Substitutions in a minibinder against a phage gp6-like head-tail connector protein

The target is the phage gp6-like head-tail connector protein from the Bacillus cereus group.

Target sequence: MNDAQLLEEVKGYLRVDDDSNDPILLPLIEQAKAFITSSTGKEFSYKPLEVGCIKMLLSHWFDGNESQIPYGVKSLLTHLEYD

Starting binder: SPEIEAAIREIEEVIEEIEEVFETSEKVGKSEGLRQAFEELKEEVREADSLSSYRKALGDLEVLLEVLEAQ

The two are predicted to dock like this:
């Protein structure tokens, strides 16, 4: 998987069907990747668990400018860190 | 609200699917981190009080199911 495919995964999950939101989504995706790598100490490698965390973060951040960490994300990242 | 009731039914269905993965996958069933994530998402459902918050919880649960099935 690459960043173009990640963007399409996020857009499919958010039910965004055009490119007009790409300028908003792309920086948020990079922020989410940086959060994940900072939290785990591991390079982002597009694992299903990492992509799942991106989707959860983006669903919350895209709708409301929230910087809060959604339920479940911390536990998923702890799982990734020690597996 | 009929929309909230529909969201709750979908949440219940996804929770049942997640429980089945925990019961049938040895790798997933052994994971404390994945179980903890599931418990936290169930708490999100318990705290939901609007159509928007129920739909967010449903989406988060659907993502968890996808992650579990990929393990």
């Amino acid at each position: 998987m690459n960043d173009a495919q990640l963007l399409e995964e996020v857009k499919g999950y958010l039910r965004v069907d055009d490119d007009s939101n790409d300028p908003i989504l792309l920086p948020l995706i990079e922020q989410a990747k940086a959060f994940i790598t900072s939290s785990t100490g591991k390079e982002f490698s597009y694992k299903p668990l990492e992509v799942g965390c991106i989707k959860m973060l983006l669903s919350h951040w895209f709708d409301g400018n929230e910087s809060q960490i959604p339920y479940g994300v911390k536990s998923l990242l702890t799982h990734l860190e020690y597996d | 609200s009929p929309e909230i009731e529909a969201a709750i039914r979908e949440i219940e269905e996804v929770i049942e699917e997640i429980e089945e993965v925990f019961e049938t996958s040895e790798k997933v069933g052994k994971s404390e981190g994945l179980r903890q994530a599931f418990e936290e998402l169930k708490e999100e459902v318990r705290e939901a009080d609007s159509l928007s918050s129920y739909r967010k919880a449903l989406g988060d649960l659907e993502v968890l199911l996808e992650v579990l099935e990929a393990q």

All structures and binding effects described here are computed predictions, not measurements.

1. Problem: The starting binder is the first working design. Its Phe38 has no steady target contact, while Asp60 rests on target Met56 and hydrogen-bonds to target His60. If I introduce F38Y and D60F, does predicted binding go down? Solution: Yes, it drops sharply. Phe60 lies against target Met56, Ser59 and Pro70, but binder Lys56 loses its salt bridge to target Asp63. Either substitution could be responsible, and the pair is dropped.

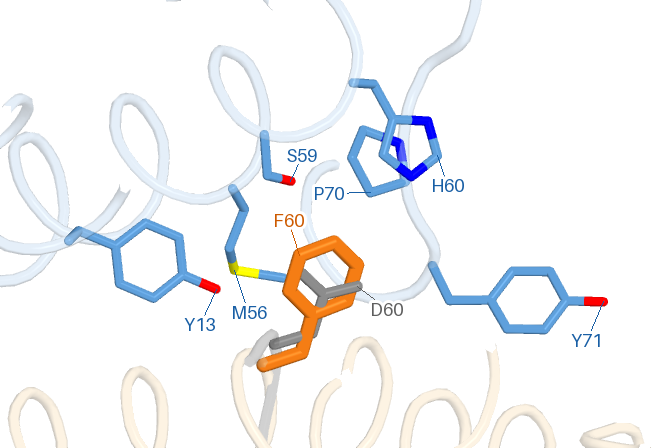
D60F near target Met56, Ser59, His60 and Pro70, with the old side chain gray, the new one orange and target residues blue. In every panel, a dashed line is a polar contact in that particular model; only those that persist from model to model count as bonds in the text.

2. Problem: Binder Glu40 hydrogen-bonds to the target's Gly72 backbone and Ser75, and Asp60 meets target Met56 and His60. What would you expect from E40L with D60E? Solution: Expect much weaker binding. Glu60 keeps the aspartate's contacts, whereas Leu40 touches only target Tyr71, which loses several other partners. Leucine's side chain cannot hydrogen-bond, a likely cost.

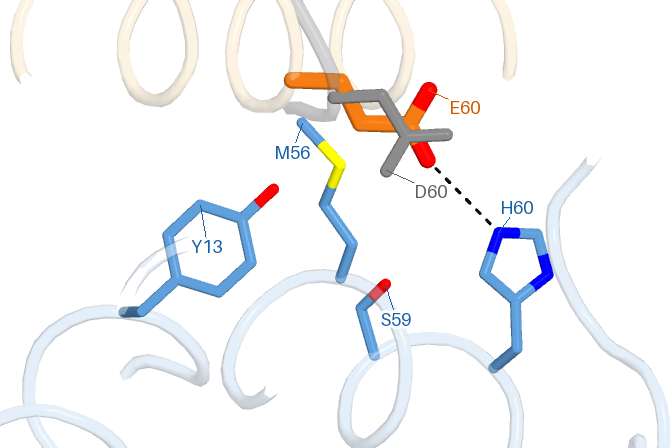
D60E with target Tyr13, Met56, Ser59 and His60.

3. Problem: Binder Ala37 sits against target Leu76, and Asp60 against target Met56 and His60. Do A37F and D60G make a weaker binder? Solution: Yes, a far weaker one is predicted, with no reliable placement on the target. A ring may not fit at position 37, and glycine may destabilize the helix at 60.

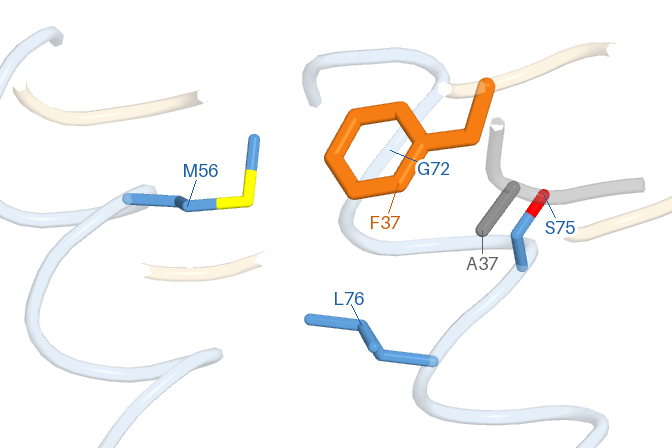
A37F with target Met56, Gly72, Ser75 and Leu76.

4. Problem: Binder Glu40 bonds to target Gly72 and Ser75, and Glu44, a turn along helix 3, leans on target Tyr71. Could E40S and E44V give a tighter hold? Solution: No, the modelled hold is much looser. Ser40 keeps the Ser75 bond but not the Gly72 bond, and Val44 only grazes Tyr71. The shorter side chains probably lack the reach.

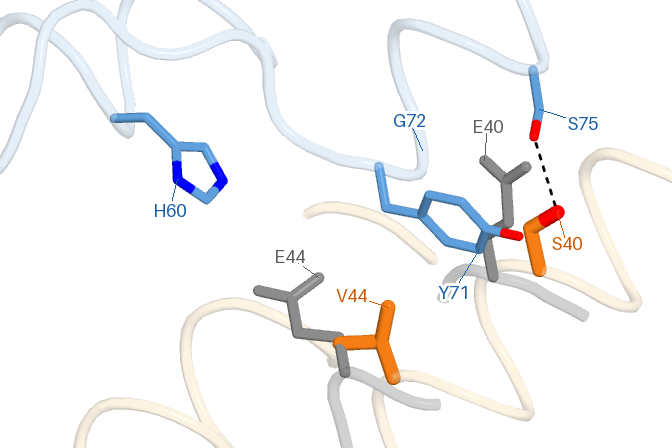
E40S and E44V with target Tyr71, Gly72 and Ser75.

5. Problem: Binder Glu43 touches target Tyr71, and the Gly59 backbone hydrogen-bonds to target Tyr13. If I introduce E43I and G59L, does binding go down? Solution: Yes, predicted binding drops. Both contacts survive, and Leu59 adds packing against Tyr13, so the contacts do not explain the loss.

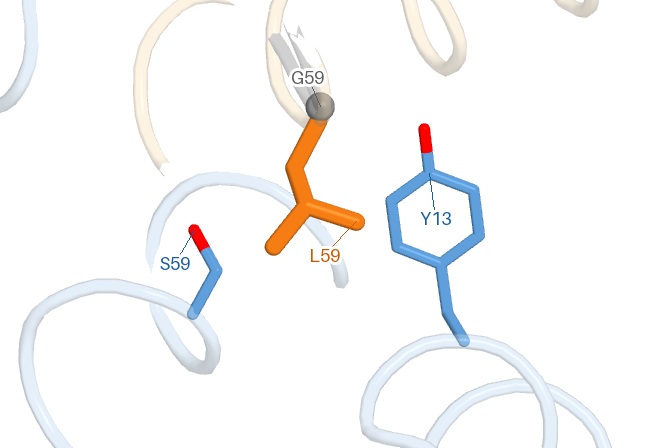
G59L with target Tyr13 and Ser59.

6. Problem: Binder Leu34 rests on target His79, and Val67 on target Leu49. What would you expect from L34G with V67T? Solution: Expect far weaker binding. Gly34 has no lasting contact, while Thr67 still meets Leu49. Removing one nonpolar side chain and making another more polar probably weakens hydrophobic packing.

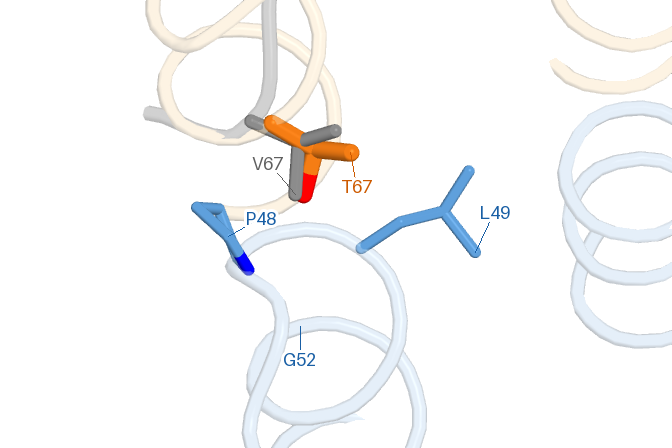
V67T with target Pro48, Leu49 and Gly52.

7. Problem: Binder Leu34 contacts target His79, and Ala70, late in helix 4, contacts target Pro48. Do L34F and A70L make a weaker binder? Solution: Yes, this mutant is predicted to be weaker. Phe34 reaches target Leu49 and Leu76 as well as His79, and Leu70 stays on Pro48. These broader contacts leave the decline unexplained.

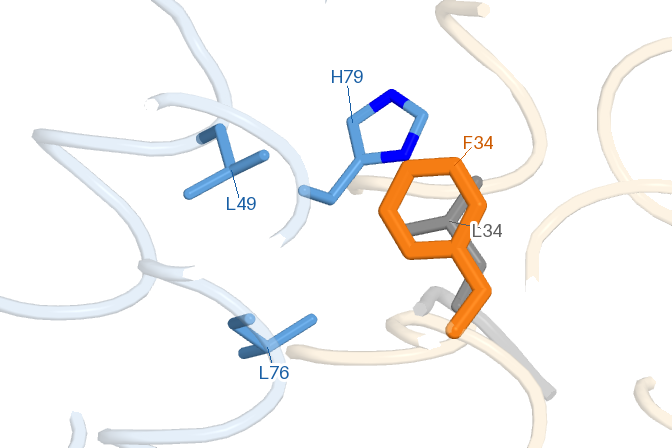
L34F with target Leu49, Leu76 and His79.

8. Problem: In binder helix 3, Ala37 meets target Leu76, and Leu41 meets target Met56 and Tyr71. Could A37Y and L41E tighten the hold? Solution: No, the predicted hold is far looser, and no dependable bound structure emerges. Tyrosine may crowd the space at 37, while glutamate would bring a charge against a largely nonpolar surface.

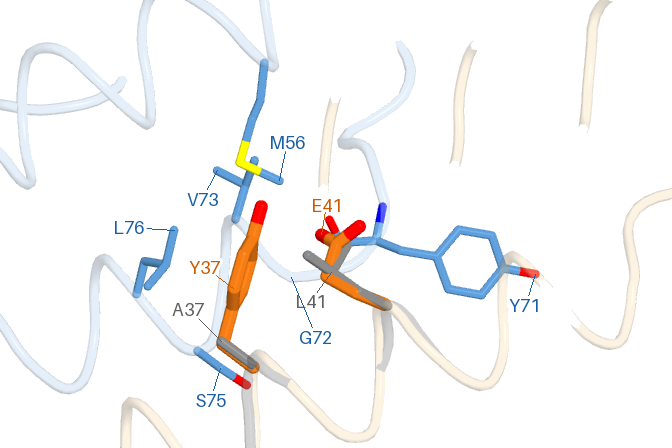
A37Y and L41E laid onto the working design's pose, with target Met56, Tyr71 and Leu76.

9. Problem: Binder Gly33, in helix 3, only brushes target Ser75 and His79, and Val67 rests on target Leu49. If I introduce G33A and V67I, does binding go down? Solution: No, predicted binding goes up, and this mutant becomes the working design. Ala33 settles against target Thr78 and His79, Ile67 spans target Leu49, Gly52 and Leu76, and binder Gln71 gains a hydrogen bond to His79. Each substitution adds one carbon, plausibly filling a small gap, and alanine may also steady the helix. Neither can be credited alone.

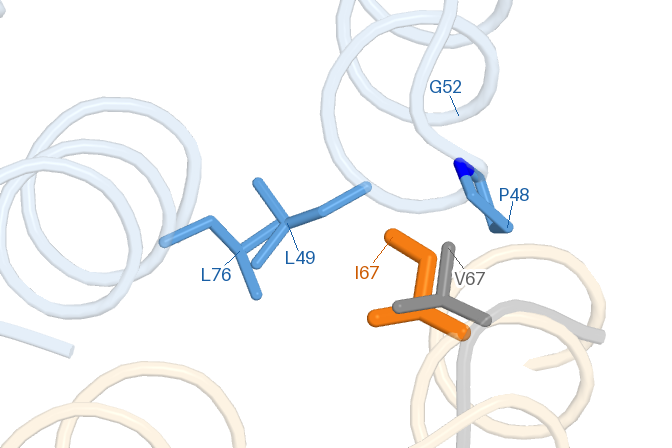
V67I with target Pro48, Leu49, Gly52 and Leu76.

10. Problem: Binder Glu40 and Glu44 both touch target Tyr71, and Glu40 bonds to target Gly72 and Ser75. What would you expect from E40I with E44Q? Solution: Expect much weaker binding than the working design's. Ile40 lies against Tyr71 and Gly72 without either hydrogen bond, and binder Gln44 and Glu43 lose touch with Tyr71. As in mutant 2, the missing bonds are a likely cause.

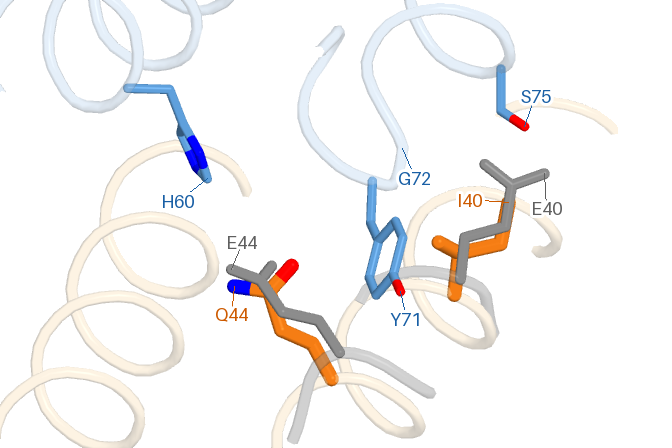
E40I and E44Q with target Tyr71, Gly72 and Ser75.

11. Problem: Binder Val63 nestles among target Tyr13, Gly52, Lys55 and Met56, and binder Glu66 forms a salt bridge with that lysine. Do V63G and E66K make a weaker binder? Solution: Yes, far weaker by prediction. Gly63 hardly reaches Tyr13, and Lys66 finds no steady partner. The emptied pocket and the reversed charge could both contribute.

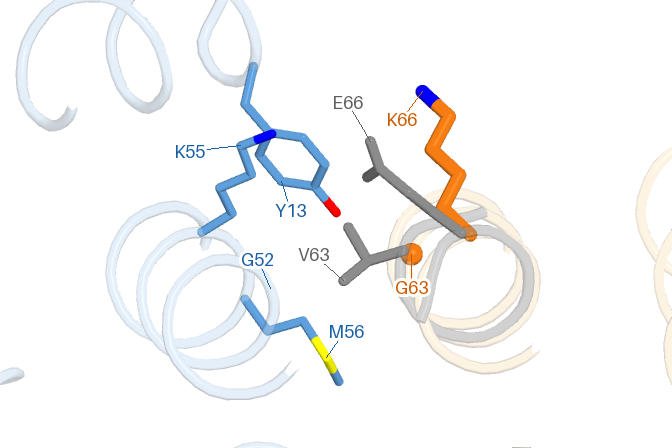
V63G and E66K with target Tyr13, Gly52, Lys55 and Met56.

12. Problem: Binder Leu34 touches target His79, while Lys56 lies along target His60 and forms a salt bridge with target Asp63. Could L34F and K56H give a tighter hold? Solution: No, the computed hold is looser. His56 offers Asp63 a hydrogen bond in place of the salt bridge. Phe34 again reaches target Leu49 and Leu76, but binder Ile67 loses Leu76 and binder Gln71 loses its His79 bond. Lost charge pairing or crowding by the ring may be the cause.

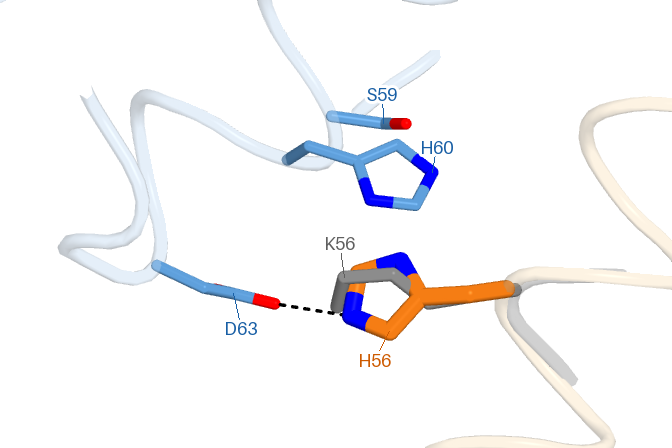
K56H with target Ser59, His60 and Asp63.

13. Problem: Binder Glu44 leans on target Tyr71, while Asp60 touches target Met56 and hydrogen-bonds to target His60. If I introduce E44Q and D60F, does binding go down? Solution: No, it is predicted to rise, and both substitutions join the working design. Gln44 stays on Tyr71. Phe60 covers target Met56, Ser59 and Pro70, its backbone bonds to target Tyr13, and binder Lys56 gains a hydrogen bond to His60. A ring plausibly suits this mostly nonpolar patch. The losses in mutants 1 and 10 may therefore reflect the accompanying F38Y and E40I or, for mutant 1, the different parent design.

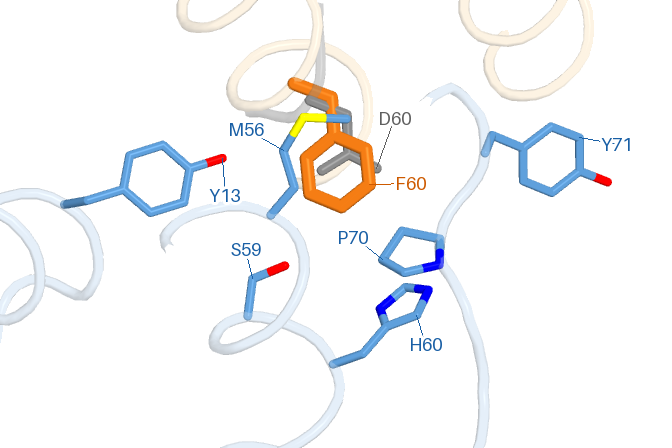
D60F with target Tyr13, Met56, Ser59, His60 and Pro70.

14. Problem: In binder helix 4, the Gly59 backbone bonds to target Tyr13, and Leu64 just skims target Leu76. What would you expect from G59F with L64W? Solution: Expect far weaker binding. The mutant cannot be placed on the target with confidence, perhaps because large rings here keep the helix from seating.

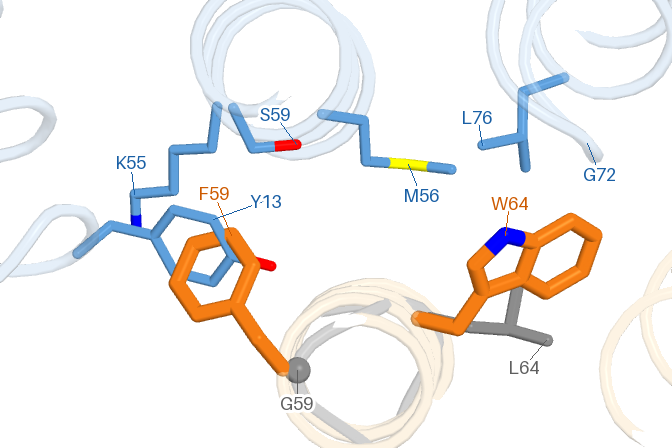
G59F and L64W laid onto the working design's pose, with target Tyr13, Met56 and Leu76.

15. Problem: Binder Ser31, in a loop, hydrogen-bonds to target His79, and Glu40 to target Gly72 and Ser75. Do S31T and E40L make a weaker binder? Solution: Yes, a much weaker one is predicted, and its bound position is too uncertain to give contacts. Every mutant lacking Glu40 fares far worse, which points to E40L, although Thr31 may contribute.

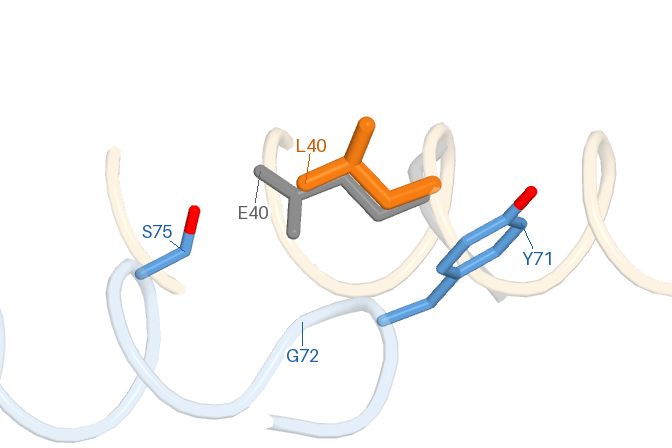
E40L with target Tyr71, Gly72 and Ser75.

16. Problem: Binder Glu3, in helix 1, makes no lasting target contact, and Phe60 covers target Met56, Ser59 and Pro70. Could E3Q and F60H tighten the hold? Solution: No, the predicted hold stays similar, and the working design is unchanged. The binder's new histidine still lies on Met56 and Pro70 and hydrogen-bonds to Ser59, while binder Lys56 loses its bond to target His60. Either flat ring seems able to cover the patch.

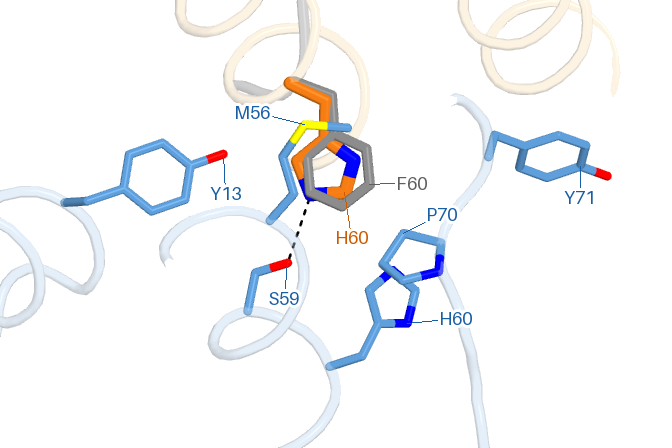
F60H with target Met56, Ser59, His60 and Pro70.

17. Problem: Binder Ala33 touches target Thr78 and His79, and Lys56 engages target His60 and Asp63. If I introduce A33V and K56R, does binding go down? Solution: Yes, predicted binding drops. Val33 adds contact with target Ser75, and Arg56 keeps the salt bridge while adding bonds to target Ser59, though binder Glu40 leaves target Tyr71. The contacts give no clear reason, but valine's poorer fit to helices may matter.

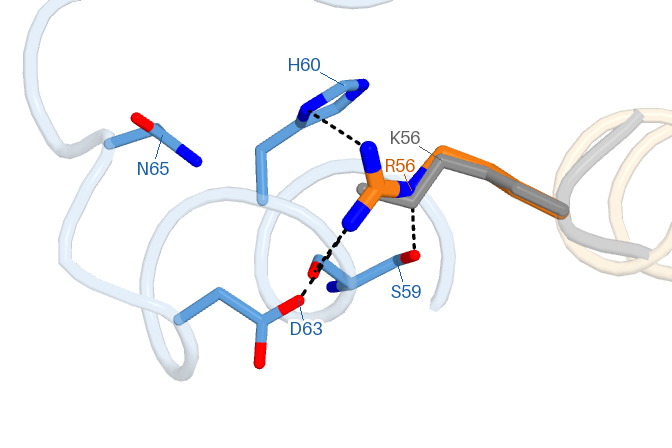
K56R with target Ser59, His60 and Asp63.

The best design overall is mutant 13, which carries G33A, E44Q, D60F and V67I. It is predicted to bind far better than the starting binder, with a confidently modelled interface.

Final binder: SPEIEAAIREIEEVIEEIEEVFETSEKVGKSEALRQAFEELKEQVREADSLSSYRKALGFLEVLLEILEAQ

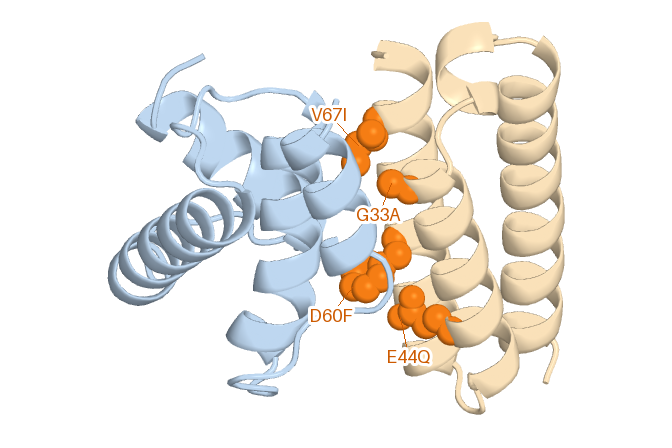
The final complex, with the target pale blue, the binder pale orange and side chains that differ from the start as orange spheres.

The predictions favor an interface carried by binder helices 3 and 4, although paired substitutions make each position's role an inference. On helix 3 they favor small alanines at 33 and 37 and leucines at 34 and 41, facing the target stretch from Tyr71 to His79. Position 40 appears to need glutamate's reach and hydrogen bonds to target Gly72 and Ser75, while glutamine at 44 can rest on target Tyr71.

On helix 4 they favor lysine at 56 for target Asp63, glycine at 59 beside target Tyr13, and phenylalanine or histidine at 60 over target Met56 and Pro70. Valine at 63 fills the neighboring pocket, glutamate at 66 pairs with target Lys55, and isoleucine at 67 covers target Leu49.

The predictions argue against replacing binder Glu40, putting rings at 34 or 37, cutting packing residues down to glycine, placing a charge at 41 or reversing the one at 66. Mutants with more bulk at 59, 64 or 70 also fare worse, and extra contacts alone do not ensure stronger predicted binding.